Mutations in a nanobody against an archaeal PPC domain-containing protein

Target sequence, which may be one domain of the protein: MSTNYTVILDDNEDIFSALETFAKENEITYGMIISAKGAIKHFDIISHGQRGTVEKINYKREFEVNALSGKIDVKDGGIRIKMNALVSSSGFTPITGELLNGKVAGSLQIVIRKVDMKKMIEA

Starting nanobody (VHH), numbered sequentially like the target: QVQLQESGGGLVQPGGSLRLSCAASGRGYYSPRMGWFRQAPGKGREFVASINLNTGKTDYTDSVKGRFTISRDNAKNTMYLQMNNLKPEDTATYYCARRTSPTSITSPESYGHWGQGTQVTVSS

Predicted structure:
């Protein structure tokens, strides 16, 4: 069984803090991040370079979020959020990688599916 | 489903004070932005104030600035509206609402979840 949520965040909200609060309020022990629409700023992203290098890159300006995927689960008594993003901005090659942090630019709408792991295990 | 419950309305003399409360619960659409709207007879719903429950950022319509204060209690997931120096033109049904659309925070159409309303009457 699953329940879909649409999470709507305002300008300058810290994305990870807001999703943590959302997960606690909605008793999410396992969630899938399905998609997003909007923009982010002041974020760090891990991407792979041409030669297989891993780079952590900080961007201060606004980027449109073209895709967002990942998961929310409980690890060591806390909420763990892992996300991969595809982002774009005029004059930049599109960027993809693991999103480590960031703030909402304008607004951000995230679709999250709550998965009931107890019912999946008991089946 | 988000459920909203207002309380704290009543009858008060001009210059008086009231404190409205709105408790939020339930699931579905989630936005940390909540607001208060009011509706006088024969008029549409008017934006009064809003707060982002995560950041504490507030917005007010001009006619209530300096008199009304919106606040939150994170532990209770509750929004408050402290109304001071009340005037007869503040008489209305007050609704709390939770945002469901990323459009304007002052537009009632941006809010998809509403309480039942609480009456505030300011008269001599």

All structures and binding outcomes here are computational predictions, and none comes from an assay.

1. Is binding predicted to be tighter or looser after T55L? The binder's Thr55 lies in CDR2, with no dependable contacts because the starting design cannot be placed confidently on the target. Prediction: Tighter. Leu55 rests against Asn12 and Glu13 in a target loop. Its larger nonpolar side chain probably covers their carbon portions and helps CDR2 settle. This design becomes the parent, the one that further mutations build on.

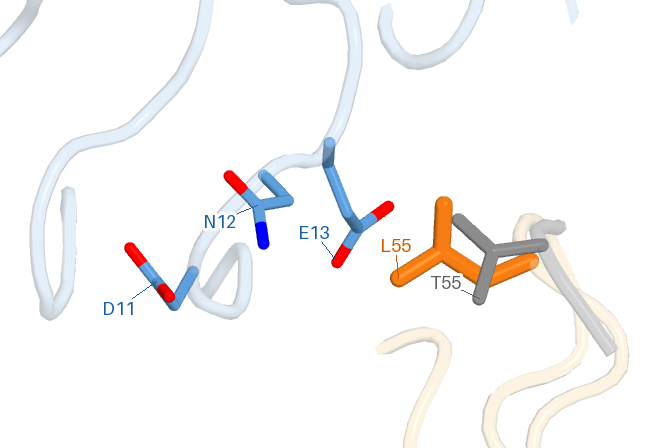
T55L beside target Asp11, Asn12 and Glu13, with the old side chain in gray, the new one in orange and target residues in blue. Throughout, dashed lines are the polar contacts of just the one model drawn; the description keeps to bonds found in a majority of the models.

2. The binder's Tyr29, in CDR1, leans on Thr6 in a target strand. Is the Y29L variant worth synthesizing if my goal is better predicted binding? Prediction: Probably not; binding looks unchanged. Leucine also lies against Thr6, although the binder's Tyr30 loses a hydrogen bond to target Glu25. The aromatic ring seems to offer little that leucine cannot supply. The parent stays.

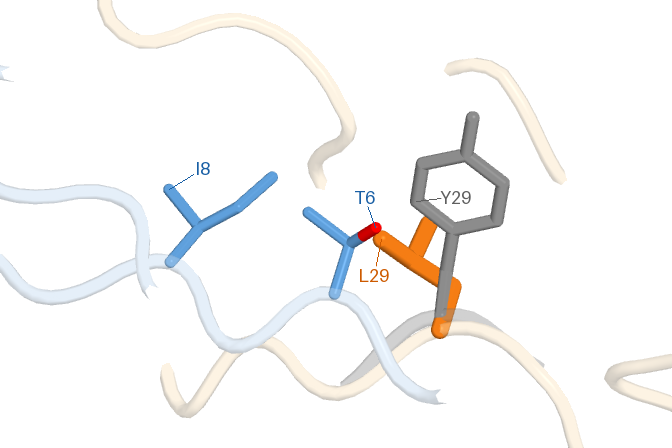
Y29L with target Thr6 and Ile8.

3. Say we engineer P102Y into the binder's CDR3, where proline just grazes target Ser107 and Gln109. Gain, loss, or no real change in binding? Prediction: Loss. Tyrosine packs against those residues and target Lys37, but CDR1 gives up hydrogen bonds from Gly28 to the target's Thr6 backbone and from Tyr30 to target Glu25. The bulky ring may win its contacts by nudging CDR1 out of place. Pro102 is kept.

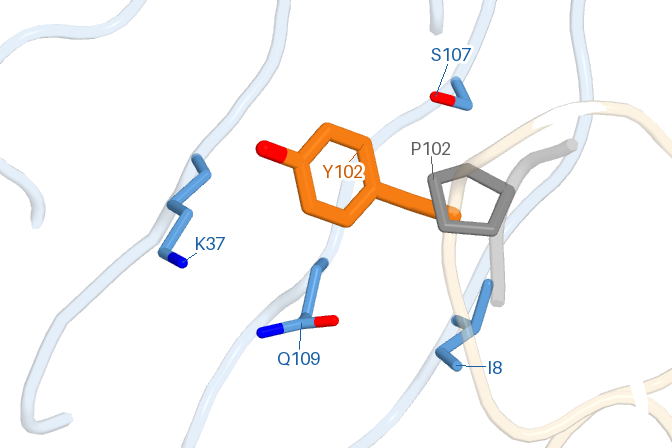
P102Y with target Ile8, Lys37, Ser107 and Gln109.

4. The binder's Ser31, in CDR1, lightly touches target Ile8. Tell me whether S31E affects how the binder binds the target. Prediction: It seems to: binding weakens sharply. The variant has no reliable placement on the target. A long, charged side chain is probably hard to fit beside nonpolar Ile8, on a target segment that is already acidic. The mutation is dropped.

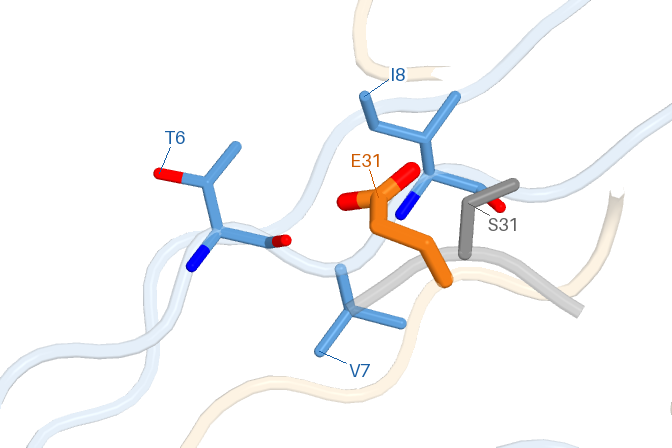
S31E laid onto the parent's pose, with target Thr6, Val7 and Ile8.

5. Judge the S31G variant, which removes that same serine side chain beside target Ile8: does binding drop? Prediction: Yes, it drops. Glycine still brushes Ile8, and the binder gains packing from Pro32 on target Glu13 and from Pro102 on Ile8. However, its Gly28 and Tyr30 lose backbone hydrogen bonds to target Thr6, and Tyr29 slips off that residue. Glycine may leave CDR1 too flexible to stay aligned with the strand. Ser31 remains.

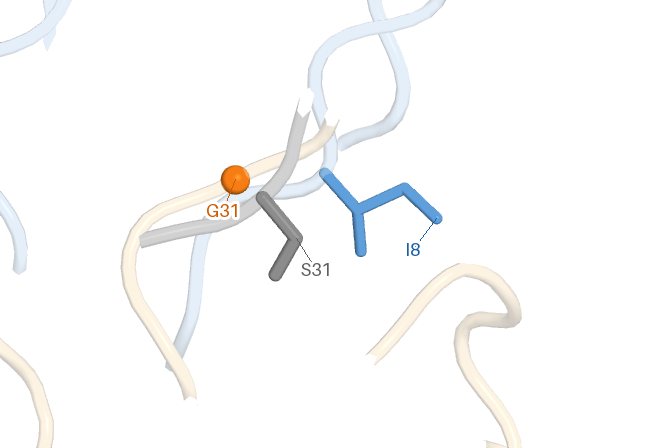
S31G with target Ile8.

6. Is the modelled binding tighter or looser after N52Y? The binder's Asn52, in CDR2, hydrogen-bonds to target Asp10 and Glu13. Prediction: Much looser. No convincing pose emerges. A compact amide can donate hydrogen bonds to these acids, whereas tyrosine holds its hydroxyl much farther out and probably crowds the site. The parent keeps Asn52.

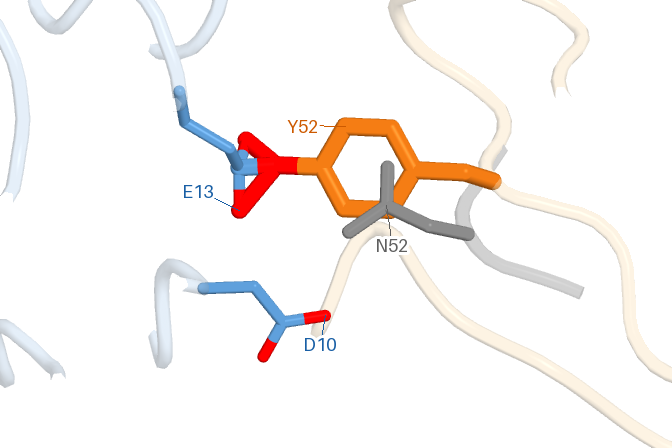
N52Y with target Asp10 and Glu13.

7. The binder's Tyr29 rests on target Thr6, and its Leu55 on target Asn12 and Glu13. Is the Y29S+L55Y variant worth synthesizing, going by its predicted binding? Prediction: No, it probably binds far worse. Its position on the target becomes uncertain. Serine may give up useful packing, or tyrosine may be too large for the target loop, but their effects cannot be separated. Neither mutation goes forward.

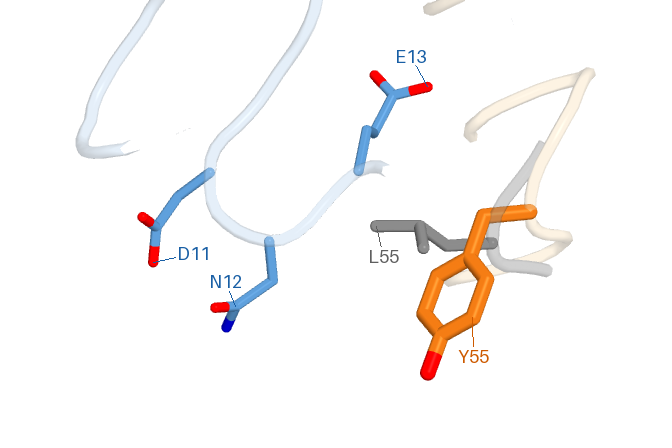
L55Y in the double mutant, laid onto the parent's pose, with target Asp11, Asn12 and Glu13.

8. Say we engineer Y29D into the binder, replacing the ring that lies on target Thr6. Gain, loss, or no real change in binding? Prediction: A large gain. Asp29 keeps the packing and adds a hydrogen bond to the Thr6 backbone, which leucine's side chain cannot make. That bond likely anchors a better arrangement of CDR1. The binder's Arg27 now packs on target Asn26 and forms a salt bridge with Glu27, and its Gly28 trades a backbone hydrogen bond with Thr6 for one to Asn26. The hydrogen bond from binder Tyr30 to target Glu25 is lost. This design is the new parent.

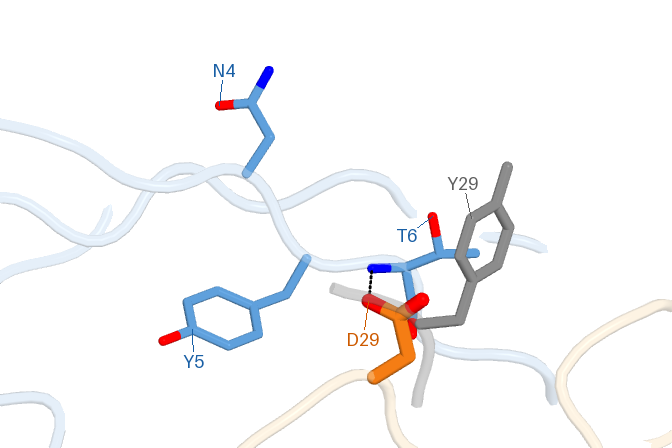
Y29D with target Asn4, Tyr5 and Thr6.

9. In this parent, the binder's Pro102 sits against target Ile8. Tell me whether P102G affects binding. Prediction: It doesn't appear to. Glycine makes only a glancing contact with Ile8, so the proline's packing probably contributes little. This position seems to tolerate shrinking better than it tolerates a tyrosine ring. The parent is unchanged.

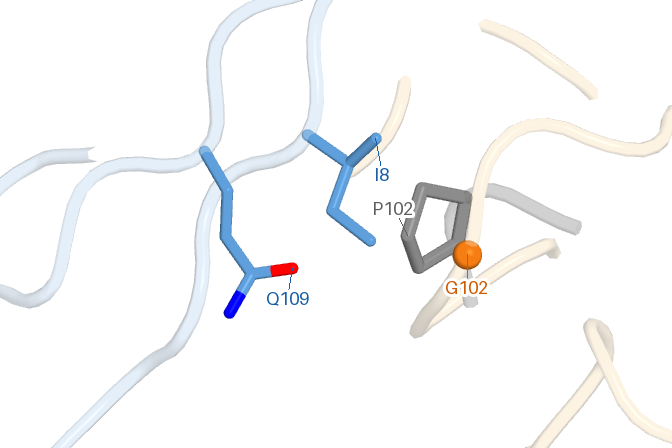
P102G with target Ile8 and Gln109.

10. The binder's Gly28, in CDR1, hydrogen-bonds through its backbone to target Asn26. Judge the G28D variant: does binding drop? Prediction: Yes, steeply. Asp28 only skims target Tyr5 and Asn26. Target Glu25 loses its packing with binder Tyr30 and its salt bridge with binder Arg98, and relief of the like-charge approach between binder Arg27 and target Lys114 does not compensate. The loop may need glycine's small size or backbone freedom, and an acid near Glu25 may add repulsion. Gly28 stays.

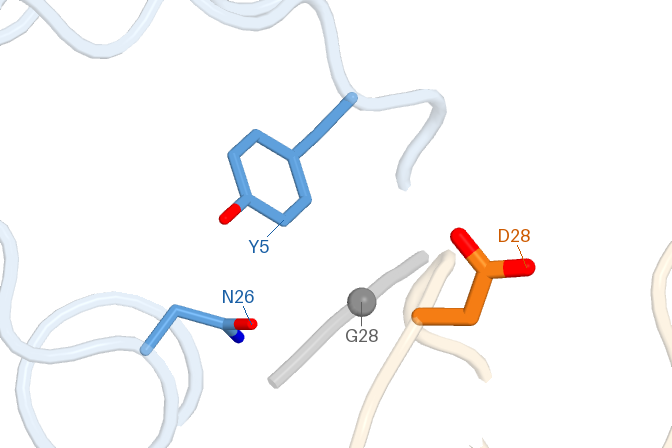
G28D with target Tyr5 and Asn26.

11. Is binding expected to be tighter or looser after R27Q? The binder's Arg27, in CDR1, packs on target Asn26 and Glu27 and forms a salt bridge with the latter, but lies near the target's positive Lys114. Prediction: Tighter. Gln27 packs on Asn26 and hydrogen-bonds to its backbone, as well as to Glu27 and Lys114. A neutral amide can both donate and accept hydrogen bonds, which likely suits this patch of mixed charge better than arginine does. The design takes over as parent.

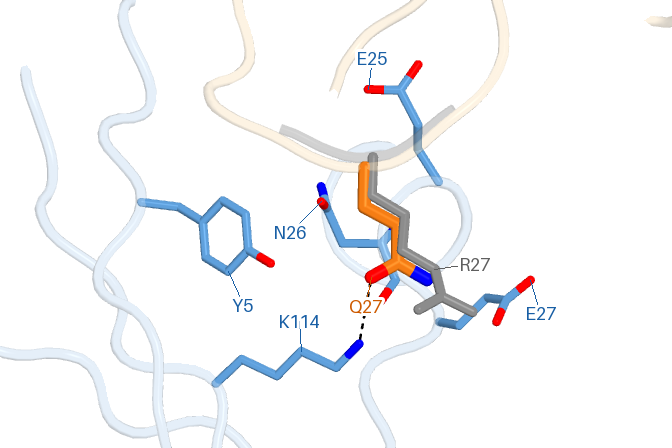
R27Q with target Tyr5, Glu25, Asn26, Glu27 and Lys114.

12. The binder's Asn52 still hydrogen-bonds to target Asp10 and Glu13. Is N52L worth synthesizing if I want a design predicted to bind more tightly? Prediction: No, it probably binds worse. Leucine lies against Asp10 without hydrogen bonding, and the binder's Leu55 loses its packing on target Asn12. Since leucine is close to asparagine in size, the amide's polarity appears to matter as well as its fit. The mutation is set aside.

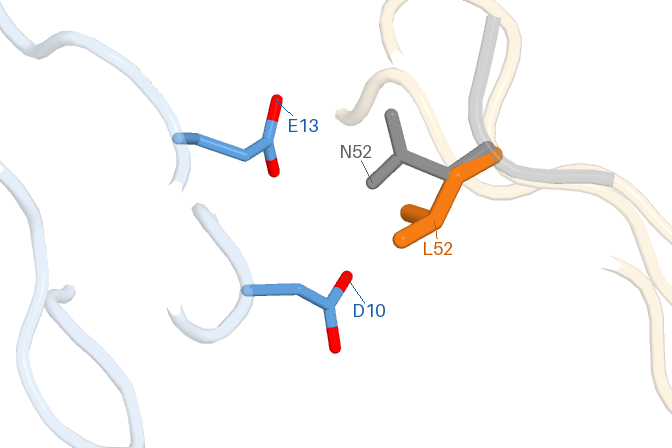
N52L with target Asp10 and Glu13.

13. Say we engineer T100L into the binder's CDR3, where threonine only brushes target Ile8. Gain, loss, or no real change in binding? Prediction: No real change. Leucine's contact with Ile8 is just as faint. The position probably lies too far toward the rim for extra nonpolar surface to help. The parent keeps Thr100.

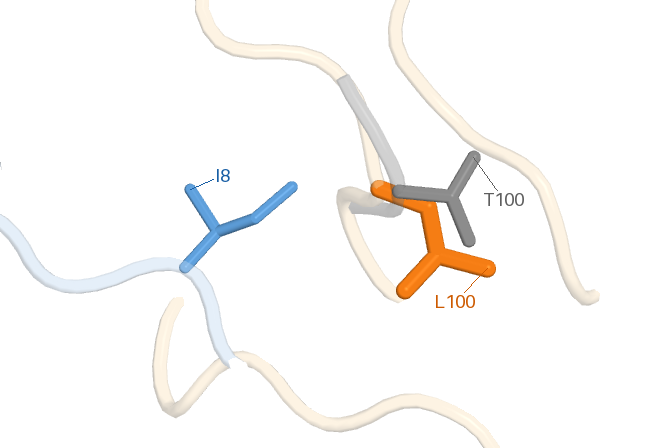
T100L with target Ile8.

14. In CDR1, the binder's Tyr30 pairs its backbone with target Thr6 and Ile8 and packs on Val7 and the helix residues Thr21, Phe22 and Glu25. The binder's Arg33 forms a salt bridge with target Asp10. Tell me whether Y30F+R33K affects binding. Prediction: It seems to: binding weakens greatly. Phe30 and Lys33 retain all these interactions, so the contacts do not explain the loss, and this design alone cannot assign it to either mutation. The parent stands.

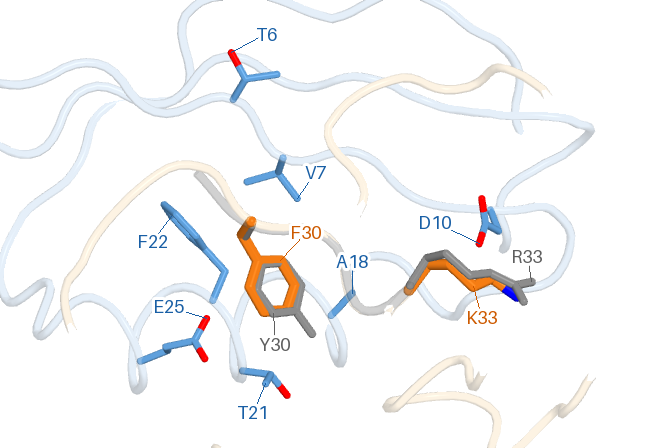
Y30F+R33K with target Thr6, Val7, Asp10, Ala18, Thr21, Phe22 and Glu25.

15. Judge the L55R variant, which replaces the binder's leucine against target Asn12 and Glu13: does binding drop? Prediction: Yes, it drops. Arg55 packs on Asn12 alone and forms no salt bridge with the nearby acids, while the binder's Asn54 picks up packing on Glu13. The site seems to reward leucine's compact nonpolar shape more than a long, flexible cation. Leu55 is retained.

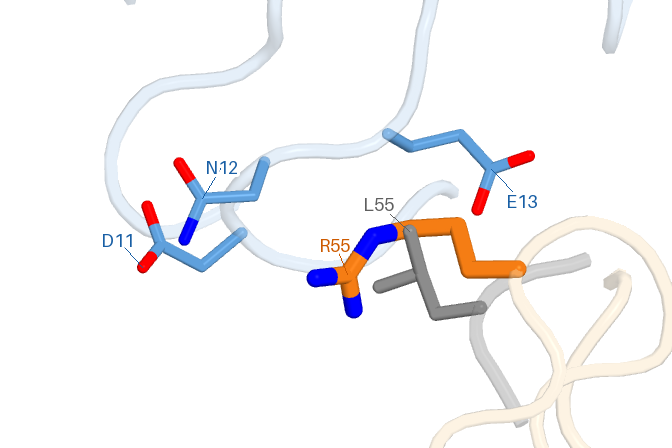
L55R with target Asp11, Asn12 and Glu13.

16. Is the computed binding tighter or looser after G26A+G28R? In the binder's CDR1, Gly26 grazes target Glu25, and the Gly28 backbone hydrogen-bonds to target Asn26. Prediction: Far looser. Ala26 packs on Asn26, while Arg28 reaches target Thr3 and pairs its backbone with Thr6. Between them, the binder's Gln27 loses its packing on Asn26 and its hydrogen bonds to target Glu27 and Lys114. The loop has probably changed course, which fits the result with G28D, though either mutation could be responsible. Both glycines are kept.

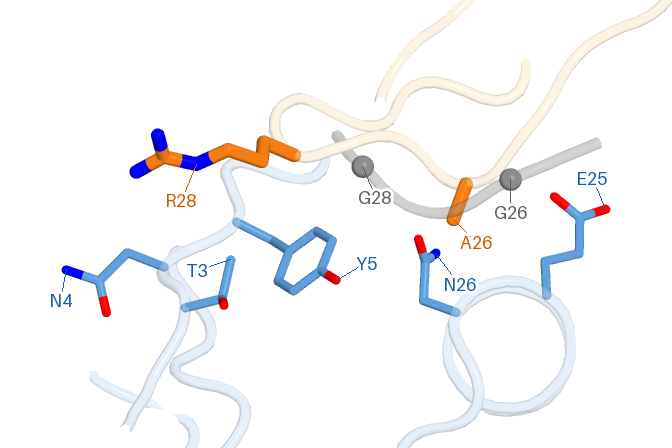
G26A+G28R with target Thr3, Asn4, Tyr5, Glu25 and Asn26.

17. Is Y30F on its own worth synthesizing if my goal is higher predicted affinity? It removes only the hydroxyl from the binder's Tyr30, which lies between the target's Thr6 to Ile8 strand and the helix bearing Thr21, Phe22 and Glu25. Prediction: No, it probably binds much worse. Phenylalanine preserves the backbone pairing and the packing, so the hydroxyl seems to matter in a way the contacts do not reveal. Y30F is enough to account for the loss in design 14, leaving the effect of R33K unknown. Tyr30 stays.

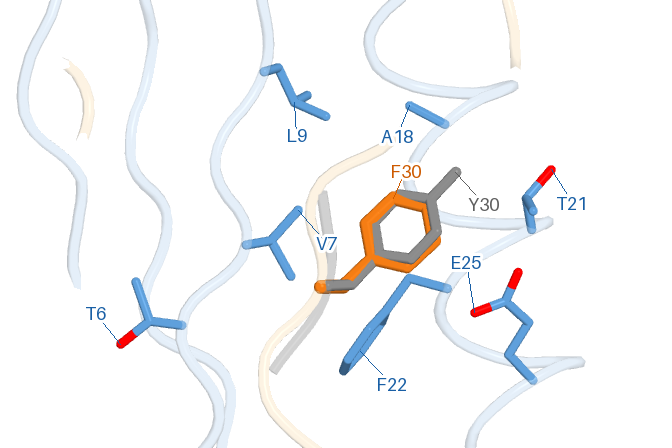
Y30F with target Thr6, Val7, Leu9, Ala18, Thr21, Phe22 and Glu25.

18. Say we engineer L53F+S101R into the binder. Its Leu53, in CDR2, has no persistent target contact, and its Ser101, in CDR3, lightly touches target Ile8. Gain, loss, or no real change in binding? Prediction: Gain. Phe53 still makes no lasting contact and Arg101 only brushes Ile8, so the contacts leave the improvement unexplained. Loop shape or general attraction to an acidic surface might contribute, but neither mutation can be credited alone. Both are carried forward.

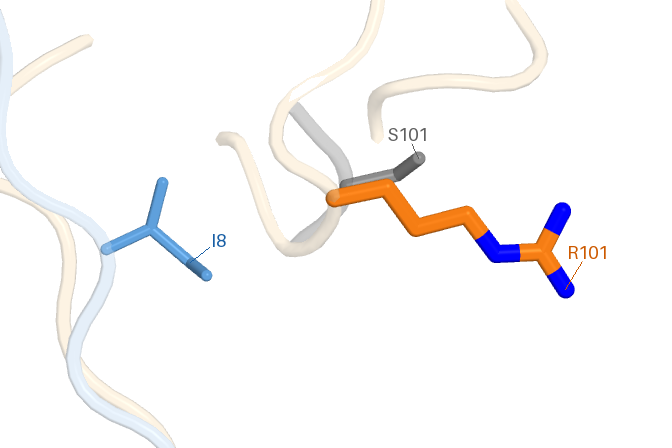
S101R in the double mutant, with target Ile8.

The best design overall is design 18, which carries R27Q+Y29D+L53F+T55L+S101R. It has a confidently modelled interface and is predicted to bind far better than the starting nanobody.

Its sequence: QVQLQESGGGLVQPGGSLRLSCAASGQGDYSPRMGWFRQAPGKGREFVASINFNLGKTDYTDSVKGRFTISRDNAKNTMYLQMNNLKPEDTATYYCARRTRPTSITSPESYGHWGQGTQVTVSS

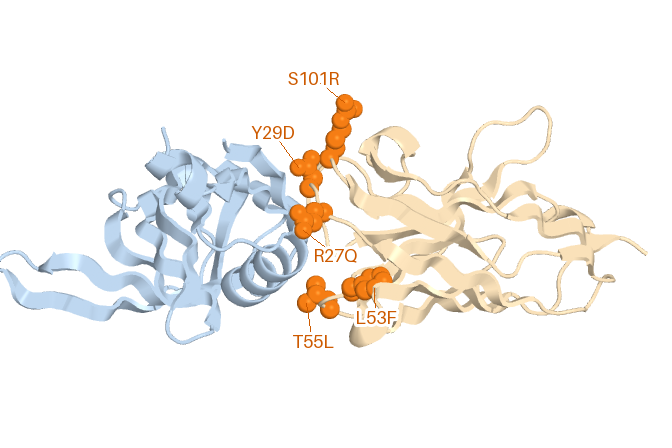
The final complex, with the target in pale blue, the binder in pale orange and the side chains that differ from the start as orange spheres.

What does this target want from a binder? The predictions favor a CDR1 that runs along the target strand from Thr6 to Ile8. In the binder, that means Asp29 bonding to the Thr6 backbone, a tyrosine at 30 pairing with the strand and packing toward the helix, and a small serine at 31 bonding to the Ile8 backbone. Just before these, the models prefer glycine at 28 and a neutral amide at 27, facing target Asn26 and Glu27.

The target's acids call for hydrogen-bond donors and well-placed positive charges. In the final model, binder Arg33 and Arg99 pair with Asp10, and Arg98 with Glu25. The binder's Asn52 bonds to Asp10 and Glu13, and its Asn54 to Glu13. Binder Leu55 adds nonpolar cover over target Asn12 and Glu13, and Pro32 over Leu9 and Glu13. Of these binder positions, only 52 and 55 are probed by single mutations.

The predictions argue against replacing the binder's Gly28, removing the Tyr30 hydroxyl, or putting glutamate or glycine at 31, leucine or tyrosine at 52, arginine at 55 or tyrosine at 102. Leucine at 100 and glycine at 102 make little predicted difference. New contacts tend not to pay when they pull CDR1 away from the ones it already has.